The binder covers a strongly basic face of large ribosomal subunit protein eL33 from Candidatus Parvarchaeota, where a helix, several strands and neighboring loops carry lysines and arginines around nonpolar patches. The binder is an antibody Fv, numbered sequentially along each chain, VH and VL. All structures and binding outcomes here are computed, not measured.

Target sequence: MAKIVSYKRGRKTQKMNQAIASIEKVSNREEAGKYIGKRVEIAFSKTSIKGVVVKPHGNRGKVVIRFRRGLPGQAMNREIKLD

Starting design: VH: QVQLQESGPGLVKPSETLSLTCTVSGGSSKNGYYVWGWIRQPPGKGLEWIGSIYYSGNTAYNPSLKSRVTISVDTSKNQFSLKMNSMTAADTAVYYCARAELTSDRKNPDQYFWPIDYWGQGTLVTVSS VL: QSALTQPPSVSGAPGQRVAISCTGSSAYDEDDFYIHWYQQLPRTAPKLLIYGSSNRASGVPDRFSGSQSGTSASLVITGLQPEDEADYFCQSYDIFDRIEVFGTGTKVTVL

In silico complex, binder last:
């Protein structure tokens, strides 16, 4: 199980399509690295947004997820399906 | 210098299962995040993606082939494999293994791609009685 | 259904400019349309030329360039040389759905 913990704006995109996420039982960078390339999905009431883990973030097991579309403001702390 | 080498039988009977192995040698990437793939090319025709396996262990398959394809990896041997069930004459092709590396765009480093940066030499598989 | 269409062949004399189109079917979204280009010399495996529509791969000469507009991409070869005679394939790759599609291929003939 993963959760969005903060948003991350892309440097040259007009959309907020990246987020930092925590992953259950992942607490260091080496473990986080094993998730790179993992497909994710965040569900809303009538739609979902797909994403991919693209790199570790920091040393505490967090990751950066790139989403296909910009995330709505209500995505904070929302659960993410790991595929 | 990364090298990919396909191995397996060059002749398969109809309805049997194709089993190919790709051996990866040479090269090192401390920060490389790889996707390992299989692509085929019928003689004189174009390229068709079969499927891929990601560093994370996830697989993805061409929807038209998905029901009969399995890709797996053996990291202890630096190998990944293709199994394709129920072979027919239409499956006669050169089979390539391939590596793709997660690569960011030079103009927008937050945009990511997996281009295929290395291909094996290819192995012809003929399906014939 | 995603498909990439290329002209079957193009030709040019040495030193000339040739262009190869890669046109996406109506299934493509231009915001997710990114094209890789591969060169396949006779009886050899393909090799990467361009990724992400416009980035040259390592070791690829400046005479190869790529561009994109909407759901159409173009590979341009300037200063055409005899060794450029090959088949050229475009490829789309959707990192979110993990679907890879190759174009129909274009044979470049150097006259």
């Amino acid at each position: 199980m993963a959760k969005i913990v903060s948003y991350k704006r892309g440097r040259k995109t007009q959309k907020m399509n990246q987020a930092i996420a925590s992953i259950e039982k992942v607490s260091n960078r080496e473990e986080a690295g094993k998730y790179i390339g993992k497909r994710v999905e965040i569900a809303f009431s009538k739609t979902s947004i797909k994403g991919v883990v693209v790199k570790p973030h920091g040393n505490r097991g967090k990751v950066v997820i790139r989403f296909r579309r910009g995330l709505p403001g209500q995505a904070m702390n929302r659960e993410i399906k790991l595929d | 210098q990364v090298q990919l080498q396909e191995s397996g039988p060059g002749l398969v009977k109809p309805s049997e299962t194709l089993s190919l192995t790709c051996t990866v040698s040479g090269g090192s990437s401390k920060n490389g995040y790889y996707v390992w793939g299989w692509i085929r090319q019928p003689p004189g025709k174009g390229l068709e993606w079969i499927g891929s396996i990601y560093y994370s262990g996830n697989t993805a398959y061409n929807p038209s082939l998905k029901s009969r394809v399995t890709i797996s990896v053996d990291t202890s041997k630096n190998q990944f494999s293709l199994k394709m069930n129920s072979m027919t004459a239409a499956d006669t092709a050169v089979y390539y293994c391939a590596r793709a590396e997660l690569t960011s765009d030079r103009k927008n480093p937050d945009q990511y791609f997996w281009p295929i940066d290395y291909w094996g030499q290819g192995t012809l598989v003929t399906v014939s009685s | 259904q995603s498909a990439l269409t290329q002209p079957p062949s193009v030709s040019g004399a040495p030193g000339q400019r040739v262009a190869i189109s890669c046109t996406g079917s109506s299934a493509y979204d231009e915001d997710d349309f990114y094209i890789h280009w591969y060169q396949q010399l006779p009886r050899t495996a393909p090799k990467l030329l361009i990724y992400g529509s416009s980035n040259r791969a390592s070791g690829v000469p400046d005479r190869f360039s790529g561009s994109q507009s909407g759901t159409s991409a173009s590979l341009v070869i300037t200063g055409l040389q005899p060794e450029d005679e090959a088949d050229y394939f475009c490829q789309s790759y959707d990192i979110f759905d993990r679907i890879e599609v190759f174009g129909t291929g274009t044979k470049v003939t150097v006259l």

Each trial modifies the baseline, the best design so far.

## Trial 1: Nonpolar substitutions

What does VH G32F + VL I95L do? The pair is predicted to be beneficial and enters the baseline. VH Gly32 in CDR-H1 has no lasting contact, whereas phenylalanine lies against target Glu30, Gly33, Lys34 and Ile36. In CDR-L3, Leu95 meets target Val52 just as isoleucine does. Covering the helix is the likelier source of the gain, though neither mutation is tested alone.

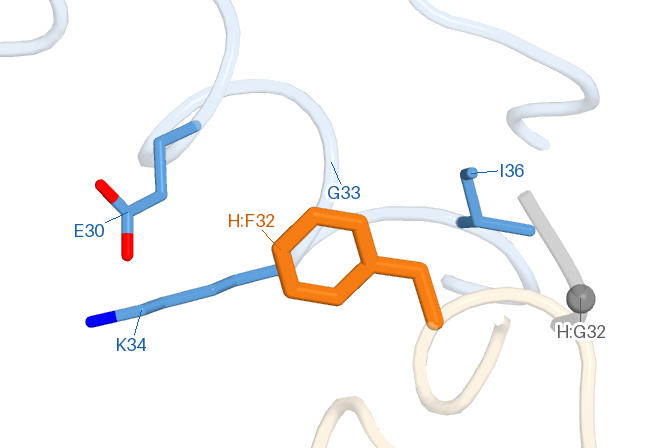
VH G32F, with the old binder overlaid on the new pose, shows the old residue in gray, the new in orange, and target Glu30, Gly33, Lys34 and Ile36 in blue. Only one of the repeated predictions is pictured each time, with dashes for its possible hydrogen bonds; the text goes by what most predictions agree on, which may be fewer bonds.

## Trial 2: Exchanging rings

How does VH Y112F + VL F96W fare? It is predicted to bind more weakly. Without its hydroxyl, VH residue 112 in CDR-H3 keeps target Val54 but loses Arg66. The larger VL Trp96 retains most of phenylalanine's site but misses target Val52, and VL Asp94 loses its salt bridge to target Arg68. Either ring could be responsible.

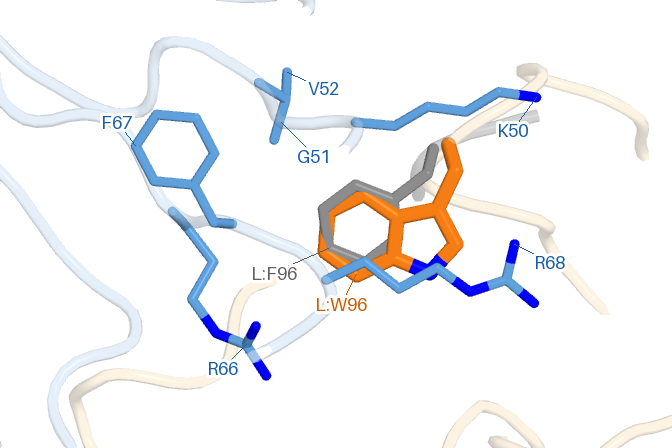
VL F96W beside target Lys50 to Val52 and Arg66 to Arg68.

## Trial 3: One acid in, one out

Does VH N58D + VL D32L change anything? The combination is predicted to be neutral, so the baseline stands. VH Asp58 in CDR-H2 trades a hydrogen bond to the backbone of target Asp83 for a salt bridge to Lys38. VL Leu32 in CDR-L1 touches target Arg68 but cannot pair with its charge. Gains and losses may cancel.

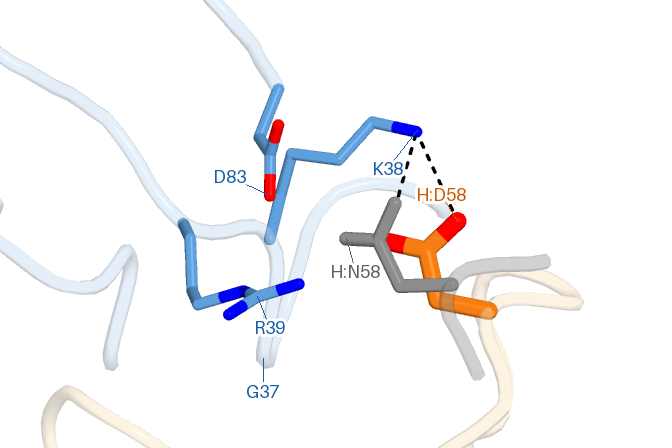
VH N58D near target Gly37, Lys38, Arg39 and Asp83.

## Trial 4: Replacing phenylalanines

What follows from VH F32I + VL F96D? The result is computed to be strongly unfavorable, and no reliable bound arrangement emerges. In the baseline, VH Phe32 covers the target helix, while VL Phe96 spans the strands around target Val52 and Phe67. A small, charged aspartate plausibly suits that second site poorly, but its effect cannot be separated from the isoleucine's.

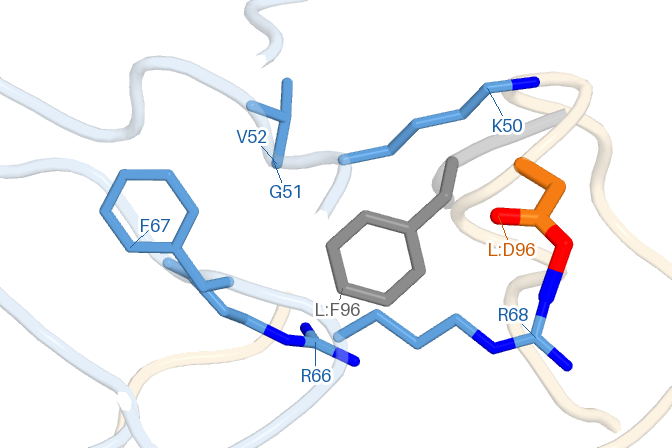
VL F96D with target Lys50 to Val52 and Arg66 to Arg68.

## Trial 5: Reversing a charge

What if CDR-H3 takes VH K107E? Affinity is expected to stay about the same, and the mutation is dropped. Lysine only grazes target Lys12. Glutamate hydrogen-bonds to it through the binder's backbone, so the new charge gains no salt bridge.

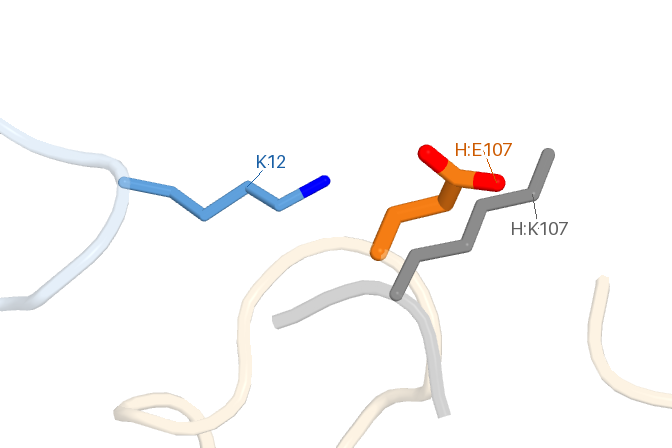
VH K107E next to target Lys12.

## Trial 6: Acids in CDR-H2

How does this basic surface receive VH Y55E + S56D? The pair is expected to reduce affinity. VH Asp56 turns serine's contact with target Lys38 into a salt bridge, but VH Glu55 gives up tyrosine's packing against target Lys34. Farther away, VH Asp110 gains target Lys8 while losing its hydrogen bond to Gln18. The new charge pairs apparently fail to repay the losses.

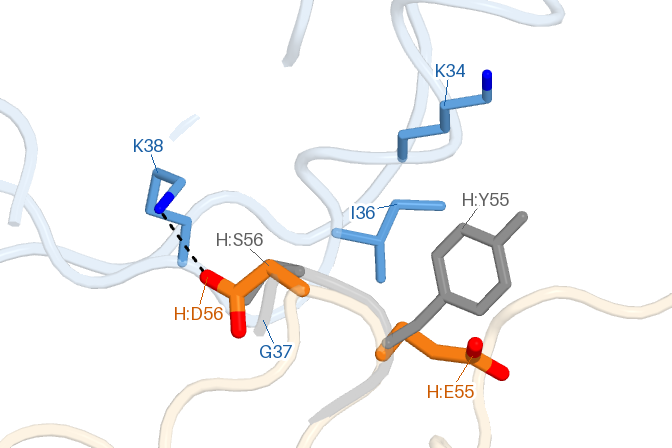
VH Y55E + S56D beside target Lys34, Ile36, Gly37 and Lys38.

## Trial 7: Smaller side chains

What happens with VH Y33N + Y112V? This variant is predicted to bind more weakly. VH Tyr33 rests on target Ile36, which asparagine hardly reaches. VH Val112 keeps target Val54 but loses Arg66, as phenylalanine does there. Tyrosine's reach may matter at either position.

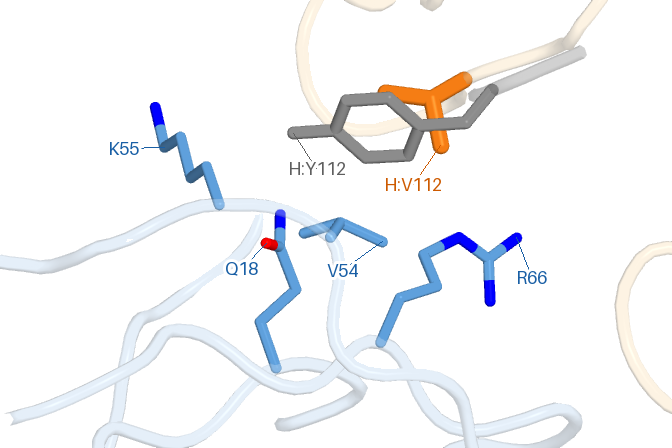
VH Y112V among target Gln18, Val54, Lys55 and Arg66.

## Trial 8: Leucine at the helix

What does VH F32L do alone? It is predicted to be deleterious. Leucine retains target Gly33 and Ile36 but loses Glu30 and Lys34. Being nonpolar seems insufficient here, and the shorter, branched side chain probably fits the helix less well.

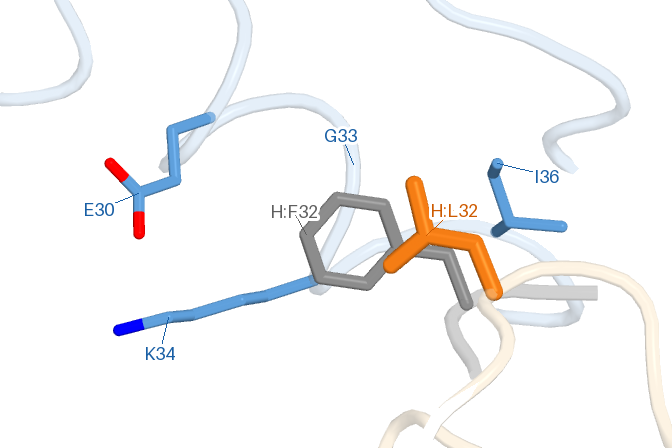
VH F32L against target Glu30, Gly33, Lys34 and Ile36.

## Trial 9: Glutamate and serine

Where does VH N58E + W114S lead? It is computed to make little difference and is not kept. VH residue 58 moves from target Lys38 and Asp83 to Arg39, forming a salt bridge and a hydrogen bond to its backbone, though Asp83's like charge is close. VH Ser114 loses tryptophan's contact with target Gly37. These effects may offset each other.

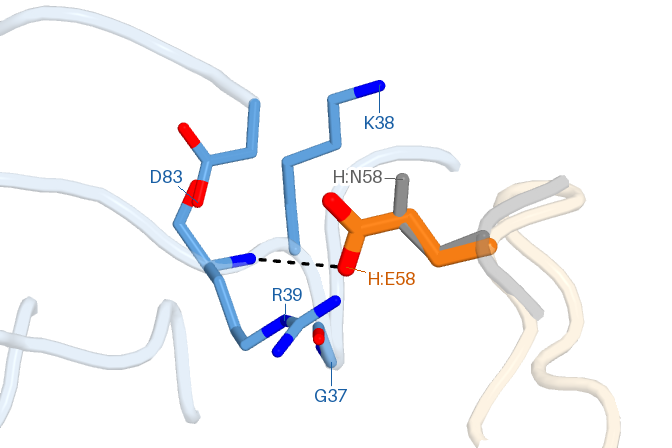
VH N58E with target Gly37, Lys38, Arg39 and Asp83.

## Trial 10: Glycine in CDR-H2

What is the effect of VH S56G? It is expected to enhance affinity and joins the baseline. Serine's contact with target Lys38 disappears, and glycine merely brushes Lys34. Elsewhere, VH Phe32 gains target Pro56, and VH Tyr33 gains target Lys55 and Pro56, while some packing on Lys34, Gly37 and Val54 is lost. Glycine's small size or backbone freedom may let neighboring CDR-H1 settle differently.

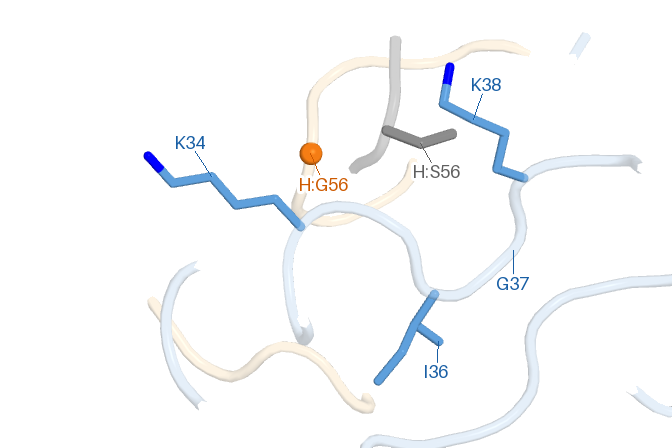
VH S56G near target Lys34, Ile36, Gly37 and Lys38.

## Trial 11: Amide to acid

Does VH N108D matter? It is predicted to be neutral, leaving the baseline unchanged. Asparagine has no stable partner, and aspartate only skims target Thr13, forming no salt bridge. VH Gln111 loses its hydrogen bond to target Arg66 without evident cost.

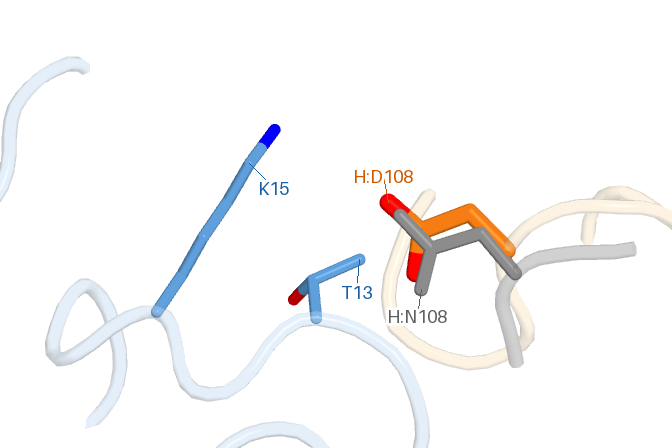
VH N108D near target Thr13 and Lys15.

## Trial 12: Isoleucine and arginine

What about VH Y55I + VL D32R? Together they are computed to be unfavorable. VH Ile55 loses most of tyrosine's contact with target Gly33 and Lys34. VL Asp32 pairs with target Arg68 and Arg69, whereas arginine puts a positive charge beside Arg68. Lost packing and repulsion could both contribute, despite new hydrogen bonds from VH Asn58 to the target backbone.

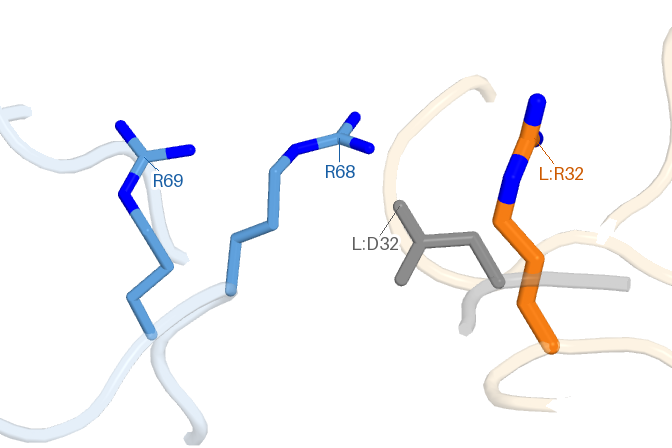
VL D32R beside target Arg68 and Arg69.

## Trial 13: Glutamate in CDR-H3

How does VH S104E perform? Predicted affinity is essentially unchanged, so serine stays. Serine makes no persistent contact, while glutamate forms salt bridges with target Arg11 and Lys55. Such pairs may barely repay the cost of shedding water, and CDR-L3 also loses contacts with target Arg66 and Gly37.

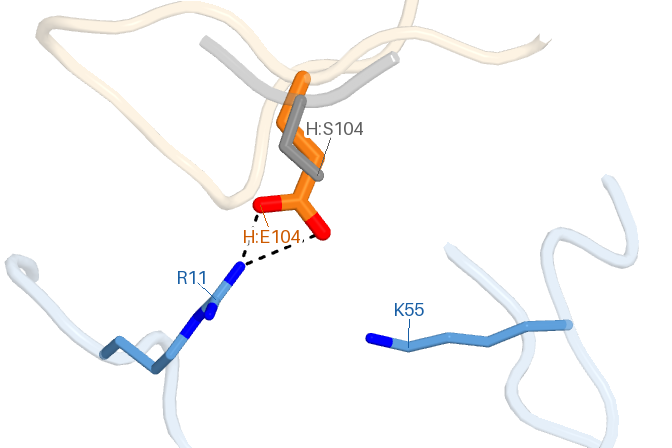
VH S104E with target Arg11 and Lys55.

## Trial 14: Flexible side chains

What comes of VH F32M + VL D97E? The design is predicted to bind more tightly and becomes the baseline. Methionine preserves the ring's contacts with target Gly33, Ile36 and Pro56, and adjacent VH Tyr33 gains a hydrogen bond to target Arg29. The longer VL Glu97 keeps the salt bridge to target Lys50 and exchanges Arg68 for Arg39. The credit could belong to either mutation.

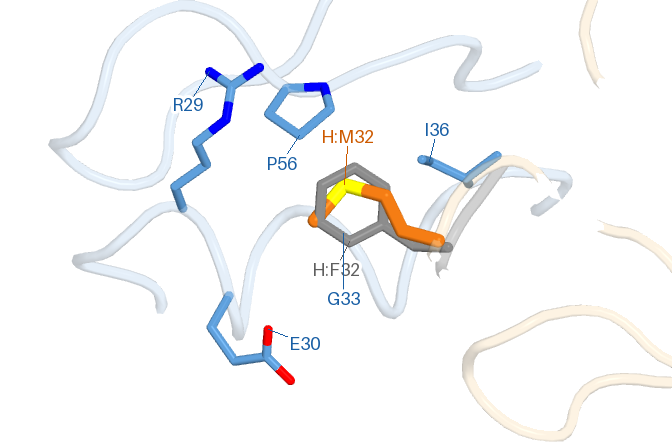
VH F32M among target Arg29, Glu30, Gly33, Ile36 and Pro56.

## Trial 15: Both CDR3 loops

How does VH Y112I + VL E97R turn out? It is predicted to be strongly deleterious. VH Ile112 still touches target Val54 but loses tyrosine's packing on Arg66 and hydrogen bond to Gln18. VL Arg97 forfeits the salt bridges to target Arg39 and Lys50. Disturbing both loops at once may explain the size of the drop.

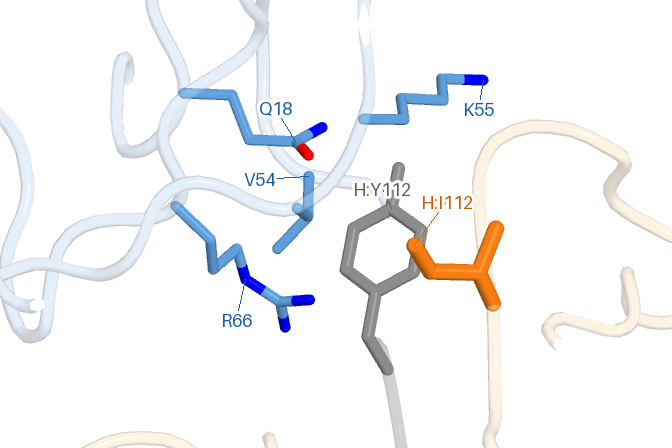
VH Y112I beside target Gln18, Val54, Lys55 and Arg66.

## What this surface favors

The best design comes from trial 14 and is predicted to bind far more tightly than the start. It carries VH G32M + S56G and VL I95L + D97E.

Final design: VH: QVQLQESGPGLVKPSETLSLTCTVSGGSSKNMYYVWGWIRQPPGKGLEWIGSIYYGGNTAYNPSLKSRVTISVDTSKNQFSLKMNSMTAADTAVYYCARAELTSDRKNPDQYFWPIDYWGQGTLVTVSS VL: QSALTQPPSVSGAPGQRVAISCTGSSAYDEDDFYIHWYQQLPRTAPKLLIYGSSNRASGVPDRFSGSQSGTSASLVITGLQPEDEADYFCQSYDLFERIEVFGTGTKVTVL

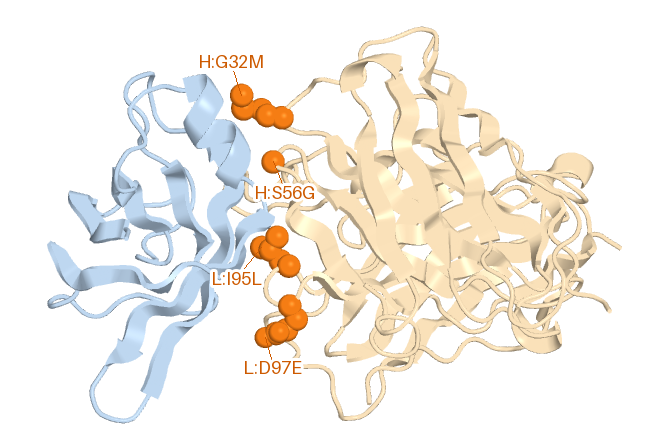
The final complex shows the target in pale blue, the binder in pale orange, and side chains that differ from the start as orange spheres.

Around target Gly33, Ile36 and Pro56, the predictions favor methionine or phenylalanine at VH 32, supported by VH Tyr33 and Tyr55, with glycine at VH 56. Across the strands, they favor VH Tyr112 against target Val54 and Arg66, and VL Phe96 near target Val52 and Phe67. Acids at VL 32 and 97 complement target Arg68, Arg39 and Lys50. VH Asp110 and VL Asp94 also make polar contacts but remain untested.

The predictions argue against leucine at VH 32 and, on the evidence of paired mutations, against replacing those tyrosines or VL Phe96, or turning the VL acids into arginine. Extra acids bring no clear predicted gain, even when they form salt bridges. Basic as it is, this surface appears to favor well-fitted nonpolar and aromatic side chains, with negative charge at a few specific positions.